# Changing a minibinder against a bacterial Rrf2 family transcriptional regulator

Target sequence: MRLTVQTDYALRMLMHLAVNADRLSTISEIAERYDISKNHLMKVAQVLSSWKIVESVRGRAGGLRLAREPNRITLGSVARPLEASSALVECFPGGAGTCGITPACKLKGILAEAKEAFFTVLDGYTVEDLVRRNPALHDLLTEAA

Starting binder, 67 residues: GDFDNWDEYDAMFYLMNVIQAYQEGDPEADEYYEYADEAYQAFKDEDDEELREYYRKARAAYDARNA

The two are predicted to dock like this:
């Protein structure tokens, strides 16, 4: 099981915004902190904004912040929809669909259950759980570049 | 200046949100467009087709509402 780049970047953005909740952040600031693609991060930010998980504060002091409290954003609520088109095996939605036994395949049903269990675990954790009582993370995400 | 911490990706992101504000019927969208226009002028580059495309979309939305 491998998470997409979109899910990885979304979770990193949310950690950064949660740690830096006392101010607005920019796409460039976050991308440089993690050394990740500004283009991908910008597109992830737009998706999260459309879901009302982050917000763009408009106007001269504009920037990014969380639109919900960190303890109300479950990891599963972010990861599950971002992984919706990611097939674990070819016969899942989003896969190639070339397996000749798909109609009778009990393995497909078992793997679908395992994939759901993965997201169910993530539903039990929030963005706050990632950042609370984590002074090393706070130091890394609040230090001047 | 207002854009010291920005680059073209921050400007593009802001333009995307301006376009969304027009789609949602946000009454303040014209004010946001005016700020986005300033950001675009600060970062415009004739070789940056993506930035220009977002700007054109935002301007078209502005023009349509203010026709």
């Amino acid at each position: 099981m491998r998470l997409t780049v979109q899910t990885d970047y979304a979770l990193r953005m949310l950690m950064h915004l949660a740690v830096n909740a006392d101010r607005l952040s920019t796409i460039s600031e976050i991308a440089e902190r993690y050394d990740i693609s500004k283009n991908h991060l910008m597109k992830v930010a737009q998706v999260l904004s459309s879901w009302k998980i982050v917000e763009s504060v408009r106007g001269r002091a504009g920037g990014l912040r969380l639109a919900r409290e960190p303890n109300r954003i479950t990891l599963g609520s972010v990861a599950r929809p971002l992984e919706a088109s990611s097939a674990l095996v070819e016969c899942f939605p989003g896969g190639a669909g070339t397996c000749g036994i798909t109609p009778a395949c009990k393995l497909k049903g078992i793997l679908a259950e395992a994939k759901e269990a993965f997201f169910t675990v993530l539903d039990g954790y929030t963005v706050e759980d990632l950042v609370r009582r984590n002074p090393a993370l706070h130091d890394l995400l609040t230090e001047a570049a | 200046g207002d854009f010291d911490n920005w680059d073209e990706y921050d400007a593009m992101f802001y333009l995307m949100n301006v376009i969304q504000a027009y789609q949602e019927g946000d009454p303040e969208a014209d004010e946001y467009y005016e700020y986005a226009d300033e950001a675009y002028q600060a970062f415009k580059d004739e070789d940056d087709e993506e930035l220009r495309e977002y700007y054109r979309k935002a301007r078209a939305a502005y023009d349509a509402r203010n026709a």

The site on this Rrf2 family regulator combines nonpolar residues (I27, M42, A45, L64), polar ones (S28, Q46, S49, S56) and positive charges (K38, K52, R58, R60). Binder helix 1 lies across it, and helix 2 meets the target's R58–R60 loop. All structures and binding effects here are computed predictions, not measurements.

Each mutant is built on and compared with the reference, the best design so far. Changes are always in the binder.

## D2E/N5D

Q: What do acidic replacements in the opening loop do?

A: D2E/N5D is predicted to weaken binding and is dropped. Binder D2 forms a salt bridge with target R60, while N5 grazes target T26 and S28. The mutant cannot be placed reliably, so the cause is unclear.

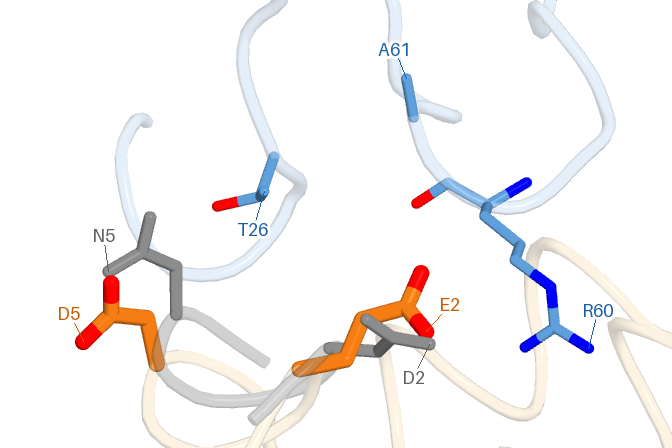
D2E/N5D overlaid on the reference pose, with old side chains gray, new ones orange and target T26, R60 and A61 blue. Each close-up shows one of several predicted models, with close polar atoms joined by dashes; the text goes by what most predictions agree on, which may be fewer bonds.

## M16F/E31D

Q: How does a ring in helix 1 fare alongside a shorter acid in helix 2?

A: M16F/E31D is predicted to strengthen binding and becomes the reference. Methionine rests against target M42 and Q46; phenylalanine keeps Q46, which gains a hydrogen bond from binder Y54. Position 31 makes no lasting contact, so the ring is the likelier contributor, though it is not tested alone.

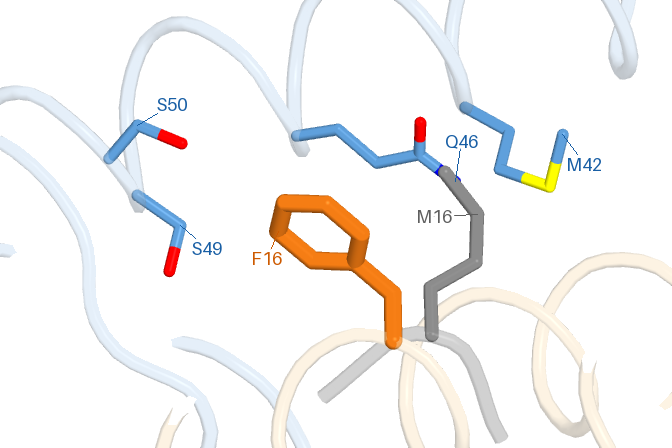
M16F beside target M42, Q46, S49 and S50.

## F13I/Y32F

Q: What follows from trimming aromatic residues in helices 1 and 2?

A: F13I/Y32F is predicted to be strongly deleterious and is discarded. Binder F13 nestles among target I27, A45, Q46, S49, S56 and L64, and binder Y32 leans on target R58. No dependable pose emerges. Isoleucine may underfill the pocket, but Y32F could also contribute.

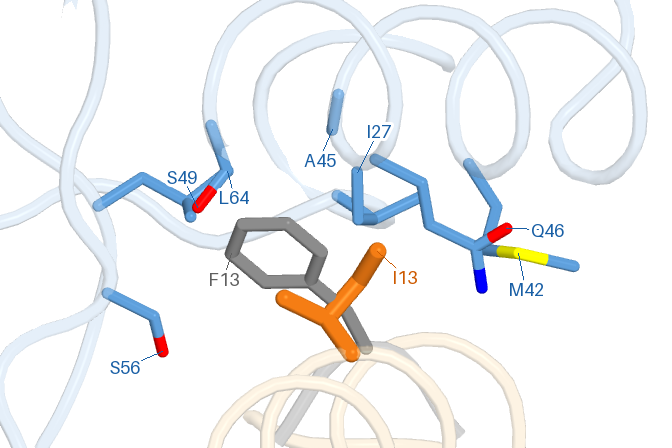
F13I among target I27, A45, Q46 and L64.

## D10V/F13S

Q: What if helix 1 trades an acid for valine and a ring for serine?

A: D10V/F13S is predicted to bind far more weakly, so the reference stays. Binder D10 hydrogen-bonds to target S28 and the I27–S28 backbone, which valine's side chain cannot do. Serine probably leaves the phenylalanine's pocket largely empty. Either loss could explain the mutant's uncertain placement.

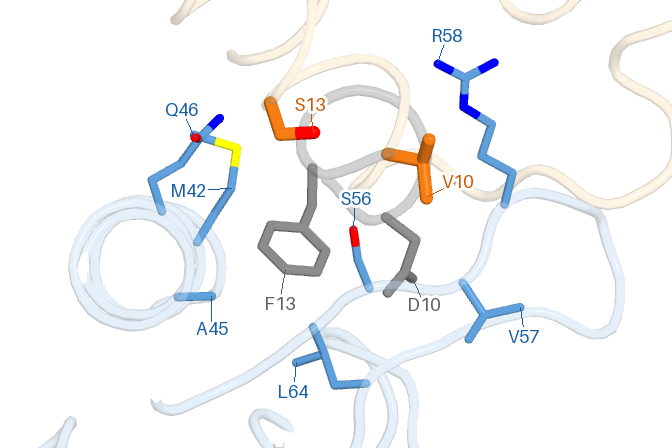
D10V/F13S with target M42, A45, S56 and L64.

## N5D/Y32R/E34R/Y35F

Q: How does helix 2 take arginines and a phenylalanine, with an acid in the opening loop?

A: N5D/Y32R/E34R/Y35F is predicted to be neutral and is not kept. Binder R32 only brushes target R58, where tyrosine packed, while the ring at 35 shifts from target G59 and R60 to R58 and G59, perhaps compensating. Position 5 stays marginal and 34 stays out of contact.

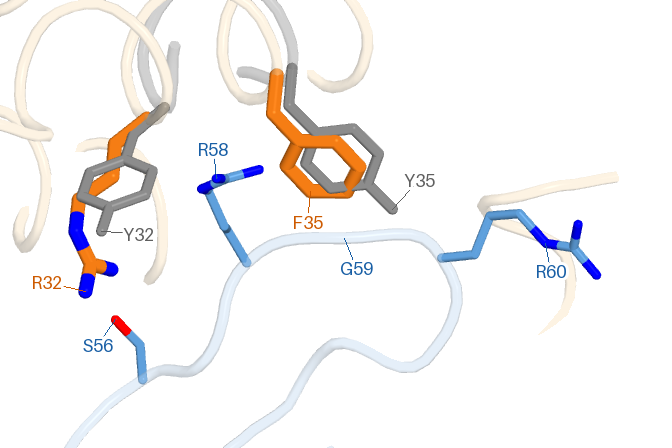
Y32R and Y35F near target S56, R58, G59 and R60.

## F16H/E38Y

Q: What comes of histidine in helix 1 and tyrosine in helix 2?

A: The prediction for F16H/E38Y is weaker binding, and it is set aside. Histidine still lies against target Q46, and neither residue at 38 engages the target. The contacts explain little, though a more polar ring may suit position 16 less well.

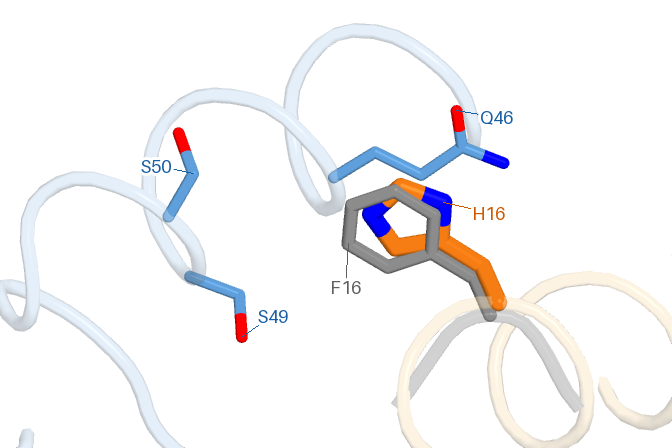
F16H beside target Q46, S49 and S50.

## F13Q/F16M

Q: What happens when flexible chains replace the phenylalanines of helix 1?

A: F13Q/F16M is predicted to weaken binding greatly and is dropped. The rings occupying the pocket and covering target Q46 are gone, and the pose is unresolved. Since the starting design docks with M16, suspicion falls mainly on polar glutamine in a partly nonpolar pocket.

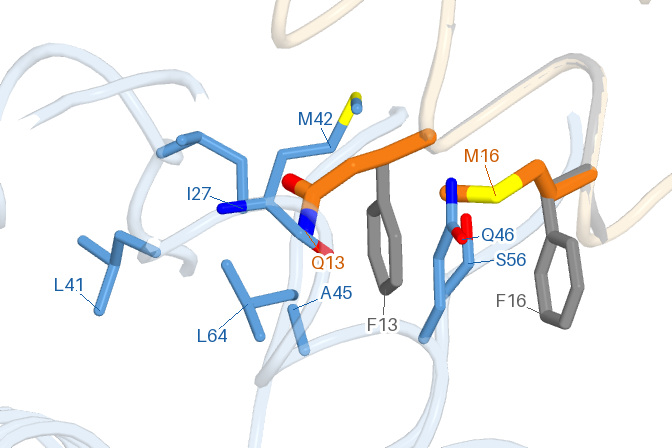
F13Q/F16M overlaid on the reference pose, with target I27, M42, Q46 and L64.

## F16N

Q: How does a small amide do at position 16 of helix 1?

A: F16N alone is predicted to be very harmful, so F16 stays. Without the ring against target Q46, the binder has no trustworthy placement. Together with the methionine and histidine results, this suggests a need for nonpolar bulk.

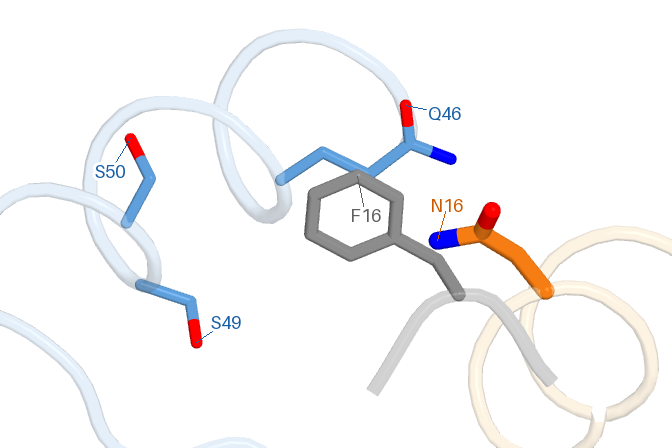
F16N near target Q46, S49 and S50.

## D4G/Y32R

Q: What does a loop glycine do together with arginine in helix 2?

A: D4G/Y32R is predicted to be beneficial and becomes the reference. Position 4 has no stable contact before or after, and R32 trades tyrosine's packing for glancing contact with target S56 and R58. Binder Y35 now reaches target R58 and binder E50 hydrogen-bonds to target N39, while binder Y9 leaves target M42. Neither change can be credited alone.

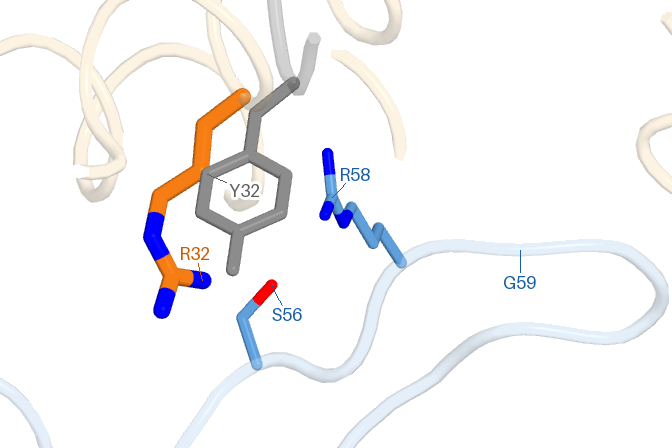
Y32R beside target S56, R58 and G59.

## N5D/N17Q

Q: What is the effect of a loop acid plus a longer amide in helix 1?

A: N5D/N17Q leaves predicted binding about the same, and the reference stands. Glutamine exchanges asparagine's hydrogen bond to target S49 for one to the S56 backbone and reaches target E55. Binder D5 remains peripheral, and binder D10 loses contacts with target I27 and S28, so gains and losses may cancel.

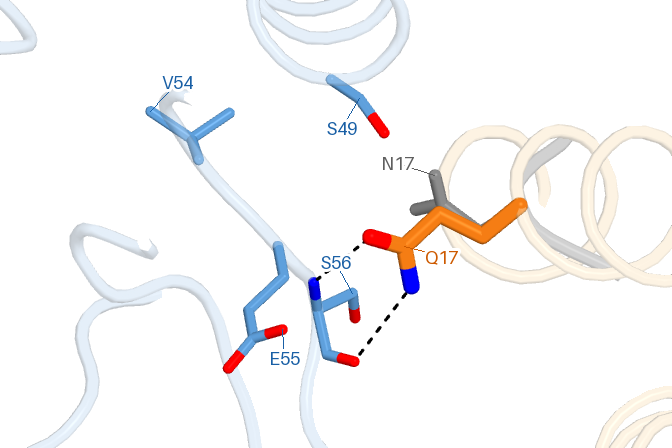
N17Q with target S49, E55 and S56.

## D2N/L15M/N17Y/E34R

Q: How does tyrosine at 17 fare amid changes to the opening loop and helices 1 and 2?

A: D2N/L15M/N17Y/E34R is predicted to bind more tightly and is carried forward. Binder Y17 spreads over target E55 and S56, giving up the hydrogen bond to target S49, which binder Q20 takes over. Binder N2 skims the target loop; positions 15 and 34 stay clear. Tyrosine's broad surface is a plausible but unisolated cause.

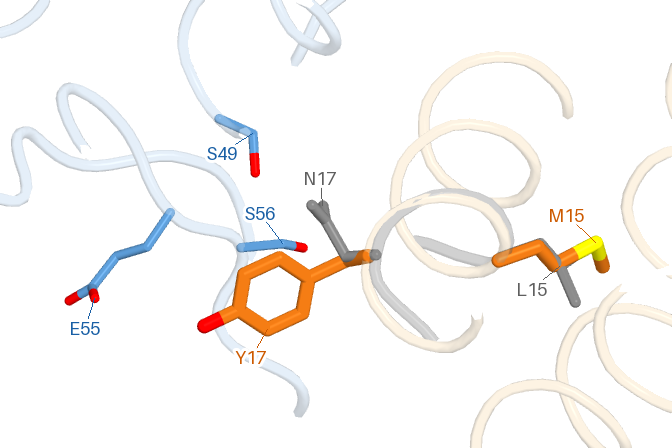
N17Y and L15M with target S49, E55 and S56.

## F13Y

Q: What does a hydroxyl on the ring at position 13 do?

A: F13Y is predicted to be deleterious, so F13 remains. Tyrosine keeps the same pocket neighbours and hydrogen-bonds to target S49, but binder Q20 loses a bond to that serine. Burying a hydroxyl may cost more than the new bond returns.

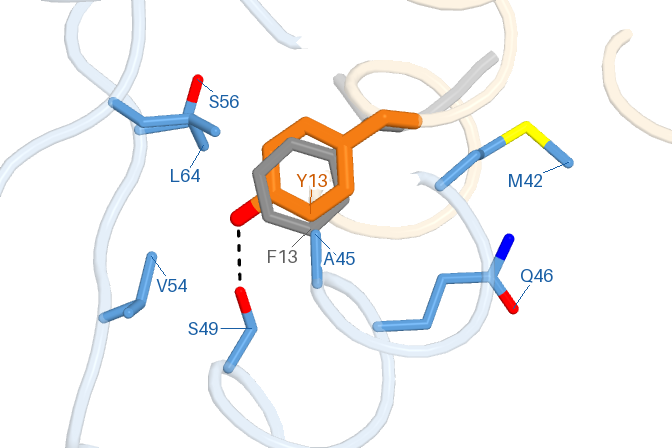
F13Y among target A45, S49, S56 and L64.

## Y14E

Q: What if an acid replaces the neighbouring tyrosine in helix 1?

A: Y14E is predicted to be helpful and joins the reference. Tyrosine's packing against target S56 and R58 gives way to a hydrogen bond with S56, and binder D10 regains contacts with target I27 and S28. Negative charge may also suit the nearby target R58, although E14 shows no salt bridge.

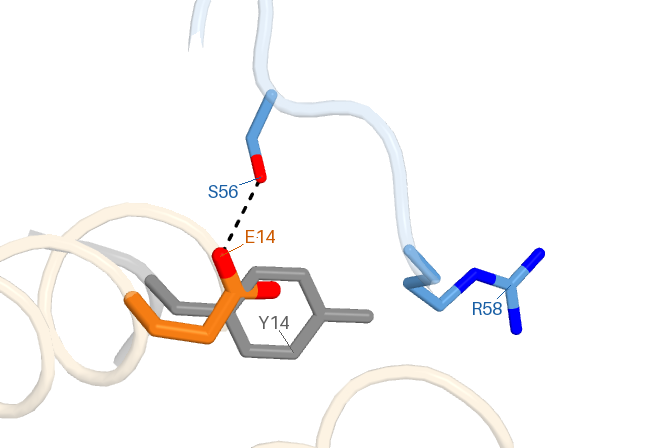
Y14E beside target S56 and R58.

## R32W

Q: How does tryptophan compare with arginine in helix 2?

A: R32W is predicted to be harmless but no better, so R32 stays. Arginine hydrogen-bonds to the target S56 backbone and lies against target R58 despite their like charges. Tryptophan sheds both the bond and the repulsion while covering target S56, V57 and R58, apparently an even trade.

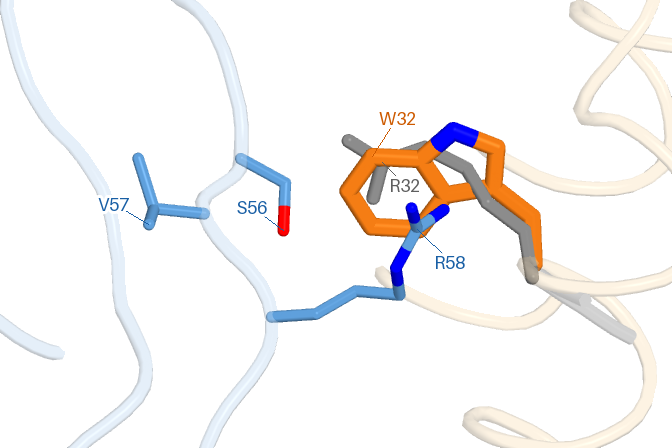
R32W with target S56, V57 and R58.

## D31P/Y35R

Q: What do proline and another arginine do in helix 2?

A: Much weaker binding is predicted for D31P/Y35R, which is discarded. Binder D31 hardly meets target R58, whereas binder Y35 rests on target R58 and G59 and bonds to the latter's backbone. No reliable pose results. Proline may distort the helix, and arginine may repel the basic loop.

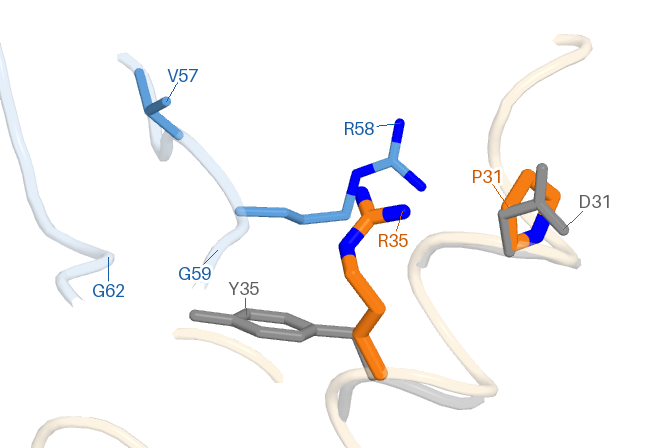
D31P/Y35R overlaid on the reference pose, near target R58, G59 and G62.

## N2E/Y17L/E24N/R32L

Q: How do leucines in helices 1 and 2 fare when an acid also moves to the opening loop?

A: N2E/Y17L/E24N/R32L is predicted to be harmful and is not kept. The leucines lose the bonds that tyrosine and arginine make to the target S56 backbone. Binder N24 forfeits the salt bridge to target K52, and E2 has less contact than N2 with target R60. These losses cannot be weighed separately.

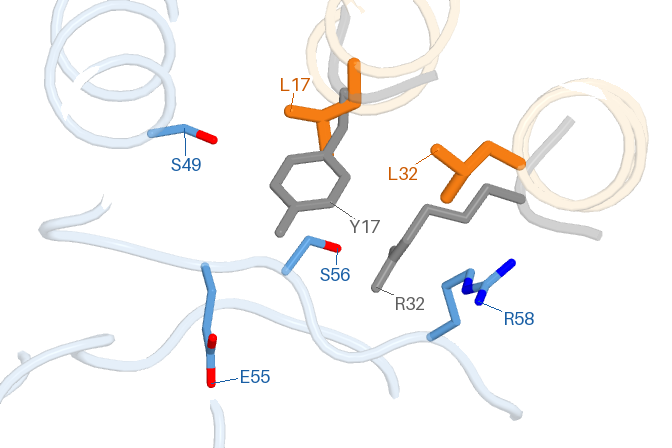
Y17L and R32L near target S49, E55, S56 and R58.

## N2D/A11L/Y17N/Y35F

Q: What if positions 2 and 17 revert while helices 1 and 2 gain more hydrophobic residues?

A: N2D/A11L/Y17N/Y35F is predicted to weaken binding sharply and is dropped. Binder N17 retakes target S49 from binder Q20 but no longer covers target E55. Phenylalanine lacks tyrosine's bond to the target G59 backbone, D2 loosens from target R60, and position 11 remains out of contact. Y35F appeared earlier in a neutral mutant, so it may not be the main cause.

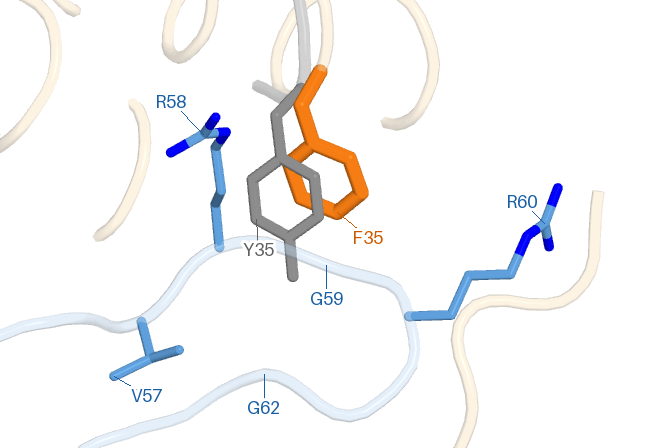
Y35F beside target R58, G59 and R60.

## E24D/D31A

Q: What comes of shortening side chains in helices 1 and 2?

A: E24D/D31A is predicted to be neutral, leaving the reference unchanged. Aspartate preserves the salt bridge to target K52, and position 31 still only grazes target R58. Charge seems to matter more than length at 24.

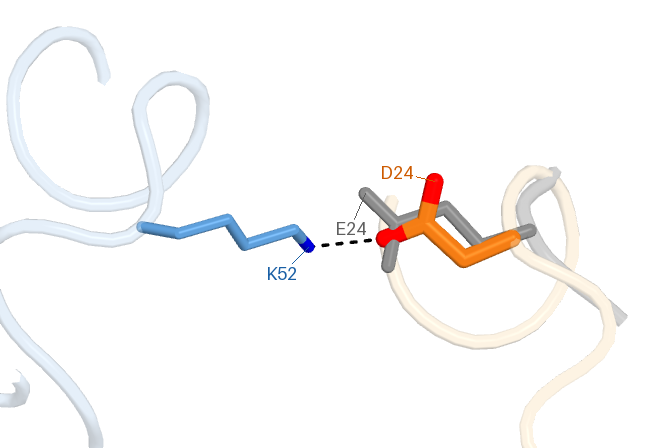
E24D with target K52.

## D7E/D10N/Y17F/R32D

Q: What happens when charges are rearranged from the opening loop to helix 2, and position 17 loses its hydroxyl?

A: D7E/D10N/Y17F/R32D is predicted to be highly deleterious and is discarded. In the reference, binder D7 pairs with target K38, D10 bonds to target I27 and S28, and binder Y17 and R32 bond to the target S56 backbone. All are altered at once and the mutant's placement is uncertain, so no single cause stands out.

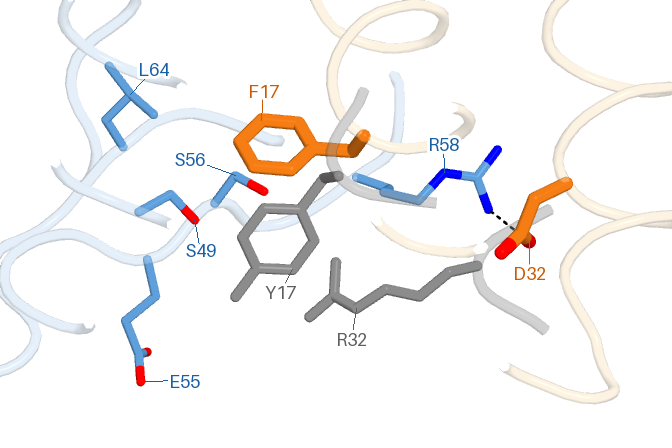
Y17F and R32D near target S49, E55, S56 and R58.

## D2N/D4G/Y14E/L15M/M16F/N17Y/E31D/Y32R/E34R

These retained changes give the best design, which has a confidently modelled interface and is predicted to bind far more tightly than the start.

Final binder: GNFGNWDEYDAMFEMFYVIQAYQEGDPEADDRYRYADEAYQAFKDEDDEELREYYRKARAAYDARNA

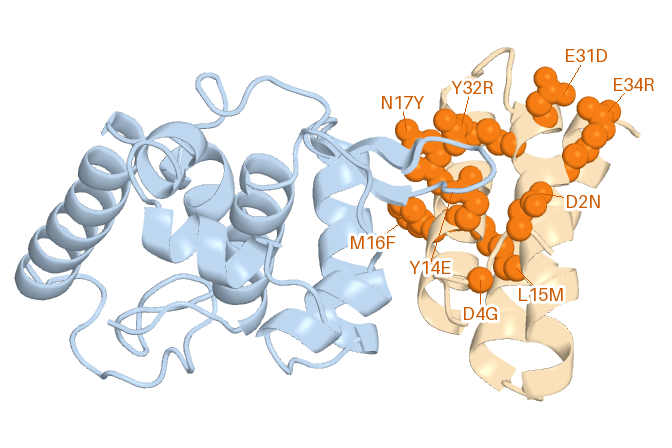
The final complex, with the target pale blue, the binder pale orange and side chains that differ from the start as orange spheres.

## What this target wants

The predictions favor a hydrophobic centre on binder helix 1: phenylalanine at 13, in the pocket lined by target I27, A45 and L64, and a large nonpolar residue at 16 against target Q46. Even an added hydroxyl at 13 is disfavored, as is a small amide at 16.

Around that centre, they favor glutamate over tyrosine at 14, bonding to target S56. Support for other positions comes from contacts and combined changes: aspartate at 10 for target I27 and S28, tyrosine at 17 over target E55 and S56, glutamine at 20 for target S49, and an aromatic ring at 35 on the target loop. Acids at 7 and 24 complement target K38 and K52.

Position 24 accepts either acid, and 32 accepts arginine or tryptophan. The predictions argue against pairing proline with extra positive charge in helix 2, and against removing several hydrogen bonds to the target backbone at once.